The target is a DUF1090 family protein from Pseudomonas, possibly a single domain of it.

Target sequence: MKRTALFFAAAVLASPAFAADDLCTVKMQQLDDNTNAMETLGSPLKEQVEEHKMMAEKARSAGNSEDCATHATKALELLMKTDSQVN

Starting antibody Fv, with heavy (H:) and light (L:) chains each numbered sequentially: VH: DVQLQESGPGLVKPSQSLSLTCSVTGYSITGRAYWSWIRQFPGNKLEWMGYISYSGETKFNPSLKSRFSITRDTSKNQFFLKLNSVTTEDTATYYCTRMSHVMLPMDFWGQGTSVTVSS VL: DIQLTQTTSSLSASLGDRVTISCRASQDIKYRLNWYQQKPDGTVKLLIYYVSTLQSGVPSRFTASGSGRDYSLAISNLEQEDIATYFCQQFNGKPLTFGGGTKLEIK

Predicted starting complex, target first:
Amino acid sequence: MKRTALFFAAAVLASPAFAADDLCTVKMQQLDDNTNAMETLGSPLKEQVEEHKMMAEKARSAGNSEDCATHATKALELLMKTDSQVN
Amino acid sequence: DVQLQESGPGLVKPSQSLSLTCSVTGYSITGRAYWSWIRQFPGNKLEWMGYISYSGETKFNPSLKSRFSITRDTSKNQFFLKLNSVTTEDTATYYCTRMSHVMLPMDFWGQGTSVTVSS
Amino acid sequence: DIQLTQTTSSLSASLGDRVTISCRASQDIKYRLNWYQQKPDGTVKLLIYYVSTLQSGVPSRFTASGSGRDYSLAISNLEQEDIATYFCQQFNGKPLTFGGGTKLEIK
């Protein structure tokens, strides 16, 4: 008689996403590490990055970690565009 | 496509100076990046030596500060390493790298050039 | 100086395996860690920056994580092209420093 109770529950393919608080912390720290890069941006990219950073800071202060992480990530994505042509 | 290529002598005598050139194509060295030298000793240990920024500012590993300099020629799109008073302990493979202006990872590397310091 | 220790200097595995390479810092480096791959011919490329972000063109079978002093790189579904030495590198403080490397061989 077969007892094929073989279960390999599919292991989670990737690590779970960070909790919103942790992701906010990492992304805001990543932004802070790039202050020099942000200060040397040209318009209109500089204003777009600064706006998203400001919105992330406001959301963090209000305890809204999800909005913090979202805006910080958008700011970083815009900042990284300055390198995309060389990659 | 960004490419970096090291060139220079493969053999240098003790007490002399080591000079290497990094030739960059596909990106201006005055573009927003940092230009770095890394060396790898026998036994695989990697050492960051320093960088020159797109604006010409330099930062050096304190272990090398008195012997080491980085310069550039923006018209040739090249940057240079000079290491004075070499000893056999400076025998290594030397890499030039581009460091992204965002968080400064070394996102492009040259092939590396082997330098032996021997009498 | 911030020291990075990769306690495993050499690792042997089979095609299709999953391997994990560890990197421990001498102090909290606050997610400021990158990973590089050096092929046997000496060529080096960036794999992962700022803990876990894949560089453009790097296969998704490379993943990484960590916090504080402890970081790791994982390679799933090992392929022949993954034969290389893997280095971690910190940018929490200057001088920038590298781990001693982990050489991956495939049987």

All structures and binding outcomes here are predictions from modeled complexes, not measurements.

Round 1 changes H:histidine 101 to glutamine, L:serine 52 to asparagine and L:glycine 93 to serine. H:His101, in CDR-H3, packs against the target's Ala37 and Thr82 and hydrogen-bonds to Thr82 and Asp83; the other two make no stable contact. With these replacements, the modeled complex seems more tightly bound. The binder shifts, H:Gln101 keeps only the Ala37 contact, L:Asn52 grazes Leu23 and Val26, and L:Ser93 stays clear. These contacts do not explain the gain, and all three replacements enter the working design.

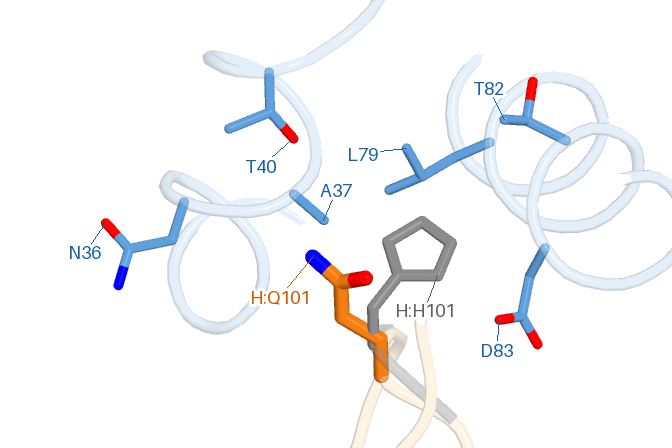
H:histidine 101 to glutamine near target Ala37, Thr82 and Asp83, with the old side chain gray, the new one orange and target residues blue. Only one of the repeated predictions is pictured each time, with dashes for its possible hydrogen bonds; a bond that most other predictions lack is treated as absent in the text.

Round 2 changes H:arginine 32 to lysine, L:tyrosine 31 to aspartate and L:asparagine 52 to glutamine. H:Arg32 hydrogen-bonds to target Thr40 and the Ala37 backbone, L:Tyr31 rests on Val26, and L:Asn52 lies at the interface's edge. The combination is a large predicted loss for binding and is dropped. No reliable pose emerges. Lysine offers fewer hydrogen-bond donors than arginine, and aspartate puts charge beside a nonpolar valine; either could contribute.

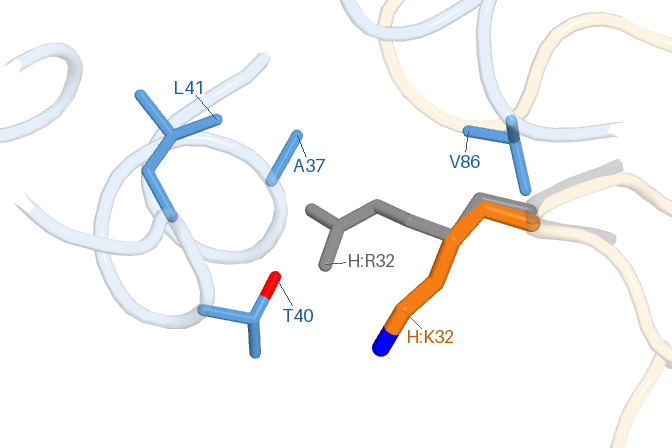
H:arginine 32 to lysine, overlaid on the earlier pose near target Ala37, Thr40 and Leu41.

Round 3 changes H:serine 100 to histidine, at a CDR-H3 position that hydrogen-bonds to target Asp83. The predicted strength of binding shrinks, so serine stays. Histidine packs against Met80 without the Asp83 bond, and the binder shifts, costing light-chain contacts with Val26 and Gln29. This version of the loop may accommodate the ring poorly.

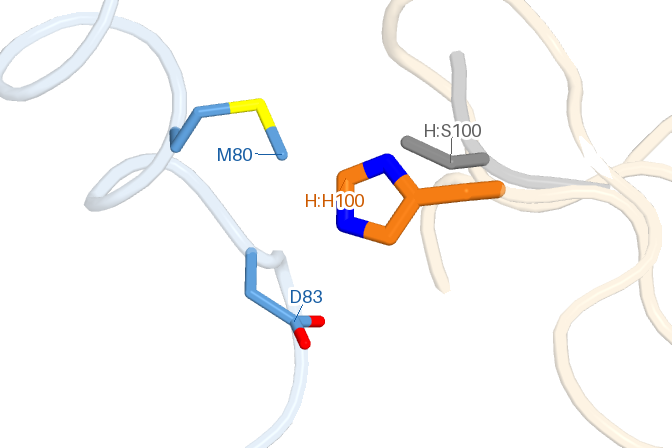
H:serine 100 to histidine beside target Met80 and Asp83.

Round 4 changes H:valine 102 to isoleucine. This CDR-H3 valine sits against target Asn34, Leu79 and Met80. The replacement seems to matter little for predicted binding and is not kept. In a shifted pose, isoleucine packs on Leu79, Met80 and Asp83, and its backbone bonds to Asn34. A similar branched, nonpolar side chain apparently serves this patch about equally well.

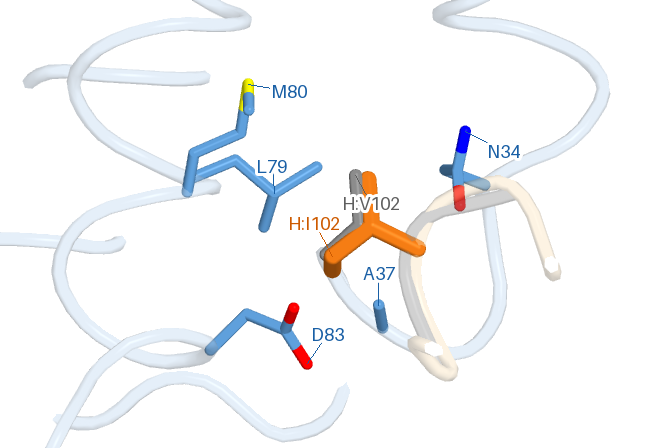
H:valine 102 to isoleucine among target Asn34, Leu79, Met80 and Asp83.

Round 5 changes L:tyrosine 31 to alanine, in CDR-L1, where the ring lies against target Val26. Compared with the working design, the variant is predicted to bind far more weakly, and tyrosine stays. The model finds no dependable pose, suggesting that a methyl group cannot replace the ring's broad cover over the valine.

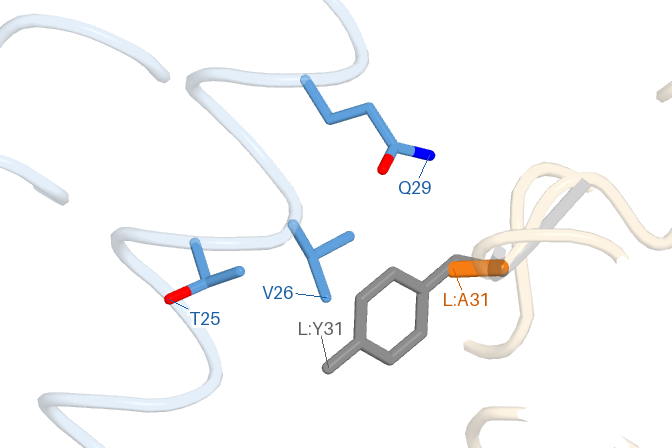
L:tyrosine 31 to alanine, overlaid on the earlier pose near target Thr25, Val26 and Gln29.

Round 6 changes L:tyrosine 50 to asparagine. This CDR-L2 tyrosine packs against target Val26, Gln30 and Asp33 and hydrogen-bonds to Gln29 and Asp33. The variant loses much of its predicted affinity and is set aside. Its placement becomes uncertain. Asparagine can form hydrogen bonds, but probably lacks the reach and flat surface to span these helical turns.

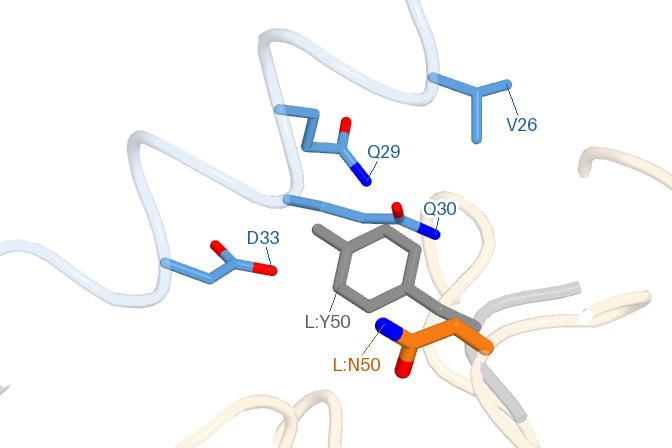
L:tyrosine 50 to asparagine beside target Val26, Gln29, Gln30 and Asp33.

Round 7 changes H:serine 100 to histidine, H:leucine 104 to glycine and H:proline 105 to alanine. Of these CDR-H3 residues, only the serine holds the target, through Asp83. With the three replacements, the modeled complex seems more tightly bound, and all are carried forward. The pose shifts: H:His100 now both packs on Met80 and bonds to Asp83, and the H:Val102 backbone gains a bond to Gln30. H:Gly104 and H:Ala105 make no steady contact. Since histidine alone was unfavorable, removing bulk and proline's constraint may let the loop seat the ring.

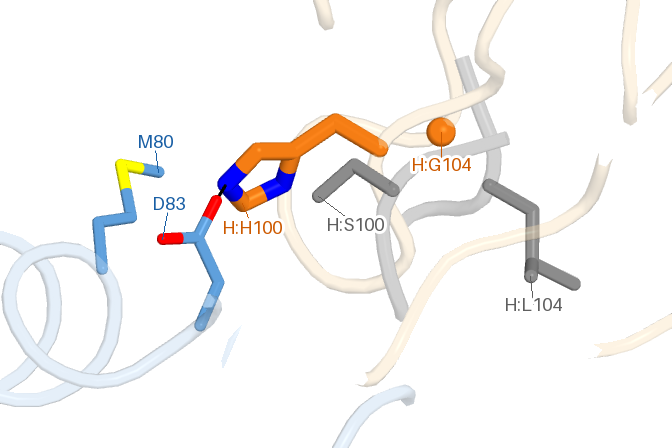
H:serine 100 to histidine and H:leucine 104 to glycine, with target Met80 and Asp83.

Round 8 changes H:tyrosine 27 to phenylalanine, H:arginine 98 to tyrosine and L:tyrosine 49 to aspartate. H:Tyr27, in CDR-H1, packs against target Asp83 and Ser84, the framework residue L:Tyr49 meets Met80, and H:Arg98 has no stable contact. The set is a predicted loss for binding and is discarded. H:Phe27 only brushes Asp83, L:Asp49 only brushes Gln30, and H:Tyr98 stays clear. The binder moves and H:Val102 loses Met80, so poorer cover of that nonpolar residue is one possible cause.

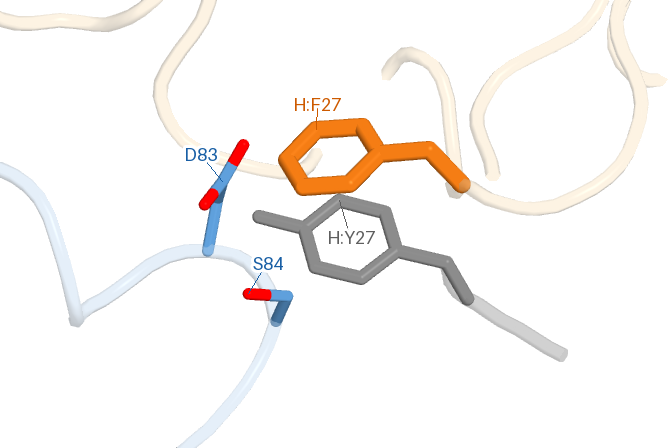
H:tyrosine 27 to phenylalanine near target Asp83 and Ser84.

Round 9 changes L:arginine 32 to histidine, at the CDR-L1 position that forms a salt bridge with target Asp33. The predicted strength of binding shrinks sharply, and arginine remains. No trustworthy pose is found. Histidine, shorter and mostly uncharged at neutral pH, probably cannot sustain the bridge.

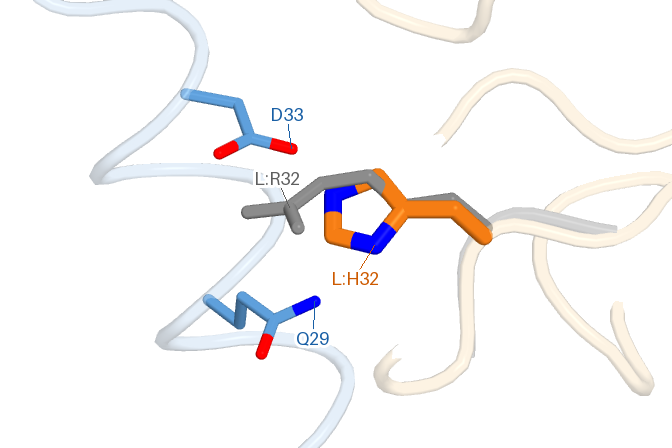
L:arginine 32 to histidine, overlaid on the earlier pose near target Gln29 and Asp33.

Round 10 changes H:arginine 32 to glycine. This CDR-H1 arginine packs against and hydrogen-bonds to target Thr40. The replacement seems to hurt predicted binding severely and is not adopted. The complex has no well-defined arrangement, perhaps because glycine removes the side chain reaching Thr40 and also loosens the loop.

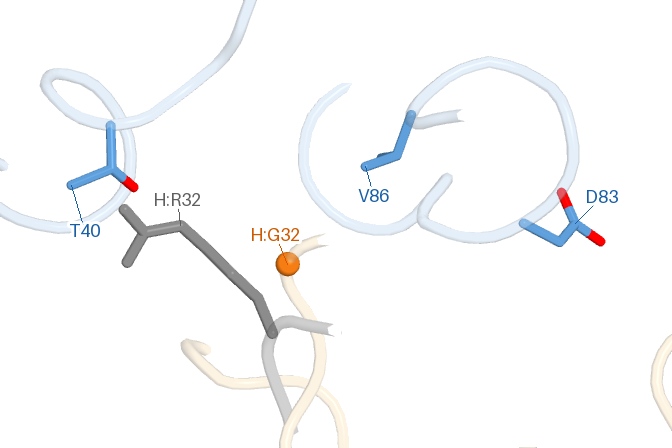
H:arginine 32 to glycine, with target Thr40, Asp83 and Val86.

Round 11 changes L:lysine 30 to serine, L:tyrosine 31 to asparagine and L:tyrosine 50 to glutamine. The L:Lys30 backbone bonds to target Gln29, while the tyrosines cover Thr25, Val26 and Gln30, with L:Tyr50 also bonding to Gln29 and Asp33. The variant is predicted to bind far more weakly than the working design, which stands. No reliable pose remains. The effects cannot be separated, but the result fits the earlier losses on removing either ring.

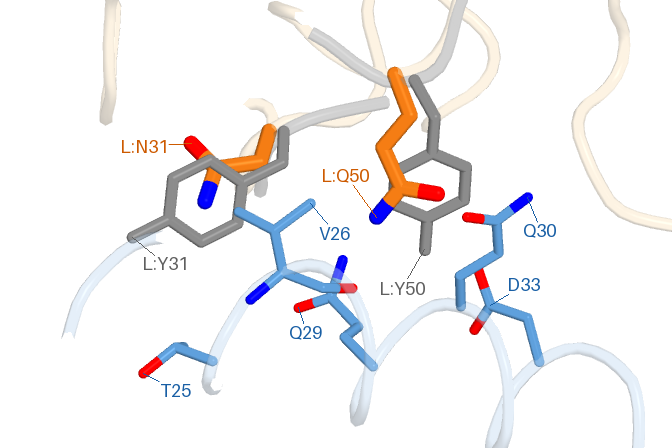
L:tyrosine 50 to glutamine and L:tyrosine 31 to asparagine, overlaid on the earlier pose near target Val26, Gln29, Gln30 and Asp33.

Round 12 changes H:histidine 100 to serine, H:glutamine 101 to tyrosine and H:alanine 105 to glycine. H:His100 engages target Met80 and Asp83, H:Gln101 grazes Asn34 and Ala37, and H:Ala105 has no steady partner. The variant loses considerable predicted affinity and is dropped. In the shifted complex, H:Ser100 scarcely reaches Asp83, H:Tyr101 merely skims Asn34, and light-chain bonds to Gln29 disappear. The remodeled loop may depend on histidine, though the other replacements could also be responsible.

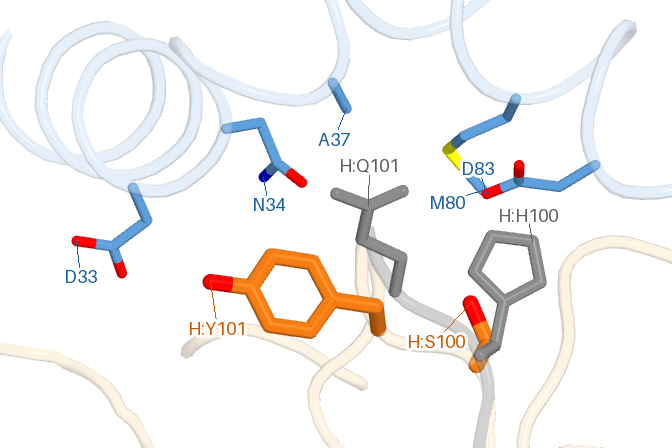
H:glutamine 101 to tyrosine and H:histidine 100 to serine near target Asn34, Ala37, Met80 and Asp83.

Round 13 changes H:tyrosine 27 to leucine, H:valine 102 to leucine and L:asparagine 52 to glutamate. H:Tyr27 rests on target Asp83 and Ser84, and L:Asn52 grazes Leu23 and Val26. H:Val102 packs against Asn34, Leu79 and Met80, with backbone bonds to Gln30 and Asn34. With these replacements, the modeled complex seems much more loosely bound, and none is kept. L:Glu52 gains a salt bridge to Lys27, but H:Leu102 settles on Ala37 and Leu79 without those backbone bonds, H:Leu27 barely reaches Val86 and Asn87, and H:Arg32 loses its Thr40 bond. The new contacts apparently cannot offset a displaced heavy chain.

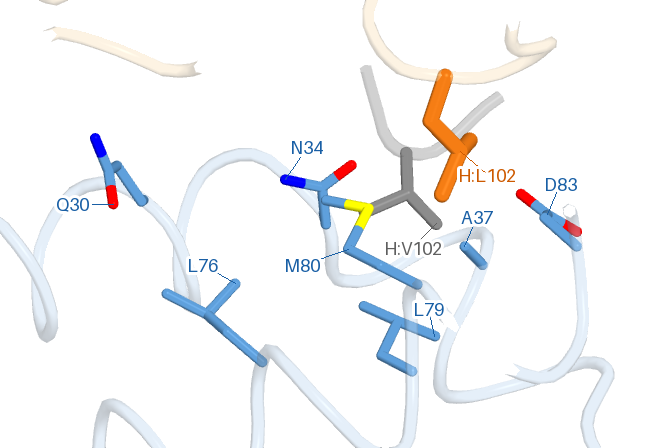
H:valine 102 to leucine among target Gln30, Asn34, Ala37, Leu79 and Met80.

Round 14 changes H:methionine 99 to arginine, at a CDR-H3 position with no stable target contact. The replacement is a predicted gain for binding and joins the working design. Arginine makes no steady contact either; elsewhere, L:Tyr31 gains packing against target Gln29 while light-chain hydrogen bonds to that residue vanish. The contacts leave the gain unexplained, though an effect on loop shape or overall charge is possible.

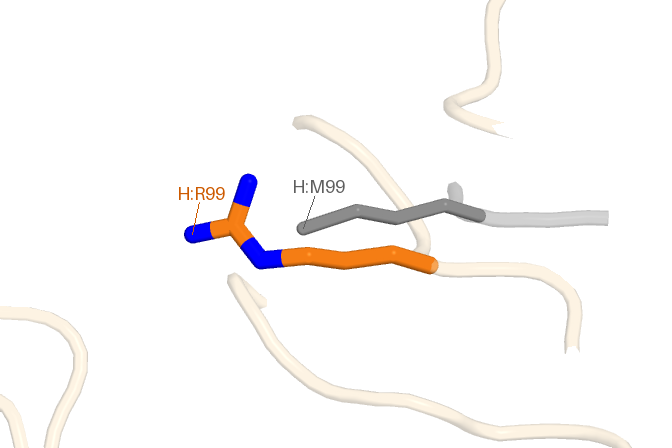
H:methionine 99 to arginine, with no target residue close enough to be drawn.

Round 15 changes L:tyrosine 49 to methionine. This framework tyrosine now only lightly touches target Gln30 and Met80. The predicted strength of binding shrinks, so tyrosine stays. Methionine just grazes Met80. So small a contact change explains little; the ring may help support the neighboring loops.

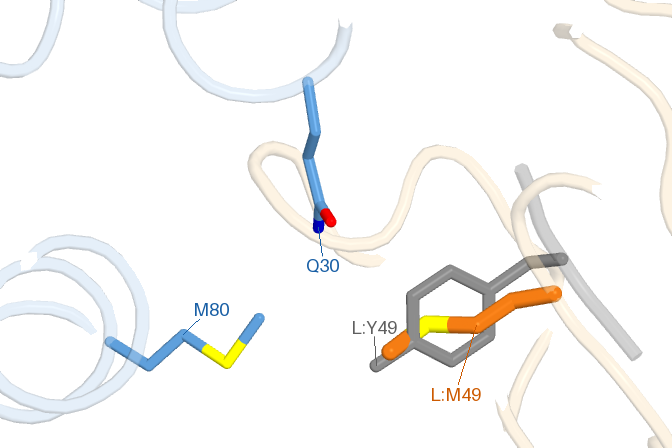
L:tyrosine 49 to methionine near target Gln30 and Met80.

Round 16 changes L:tyrosine 50 to serine, where the ring packs against target Val26 and Gln30 and the hydroxyl bonds to Asp33. The replacement seems to hurt predicted binding greatly and is discarded. Serine barely reaches Val26 and Gln30, the Asp33 bond is gone, and the shifted L:Tyr31 loses Gln29. A hydroxyl evidently needs the ring to position it and supply packing.

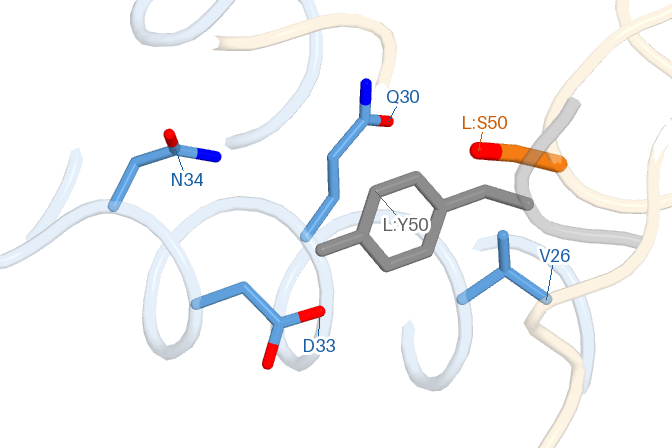
L:tyrosine 50 to serine beside target Val26, Gln30 and Asp33.

The best design comes from round 14, with a confidently modeled interface and far better predicted binding than the start. It carries H:Arg99, H:His100, H:Gln101, H:Gly104, H:Ala105, L:Asn52 and L:Ser93.

Final sequences: VH: DVQLQESGPGLVKPSQSLSLTCSVTGYSITGRAYWSWIRQFPGNKLEWMGYISYSGETKFNPSLKSRFSITRDTSKNQFFLKLNSVTTEDTATYYCTRRHQVMGAMDFWGQGTSVTVSS VL: DIQLTQTTSSLSASLGDRVTISCRASQDIKYRLNWYQQKPDGTVKLLIYYVNTLQSGVPSRFTASGSGRDYSLAISNLEQEDIATYFCQQFNSKPLTFGGGTKLEIK

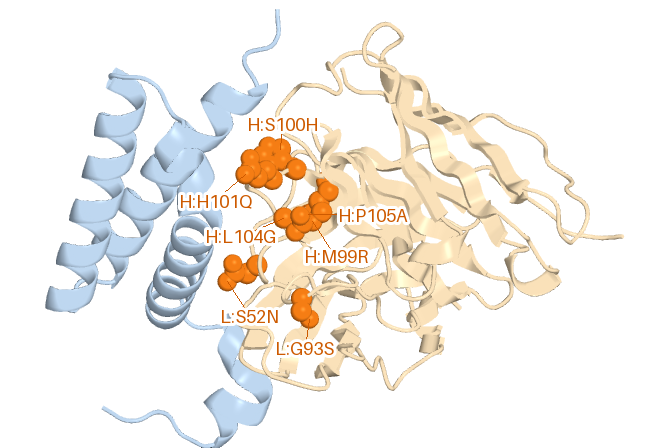
The final complex, with the target pale blue, the binder pale orange and side chains that differ from the start as orange spheres.

Along the target's helix from Thr25 to Asp33, the predictions favor aromatic cover and a complementary charge: L:Tyr31 over Thr25, Val26 and Gln29, L:Tyr50 over Val26 and Gln30 with its bond to Asp33, and L:Arg32 forming a salt bridge to Asp33. L:Thr53 adds a hydrogen bond to Lys27.

At the target's Leu79 and Met80, they favor nonpolar side chains. H:Val102 covers both while its backbone bonds to Gln30 and Asn34, and H:Met103 packs on Met80; isoleucine at H:102 did about as well when tried. Target Asp83 takes hydrogen bonds from H:Tyr27 and H:His100, with histidine favored only in the loop carrying H:Gly104 and H:Ala105.

The predictions argue against smaller, nonaromatic residues at L:31 and L:50, and against losing the long, charged side chain at L:32. They also favor retaining H:Arg32 and L:Tyr49 and including H:Arg99, although none is a prominent contact in the final model.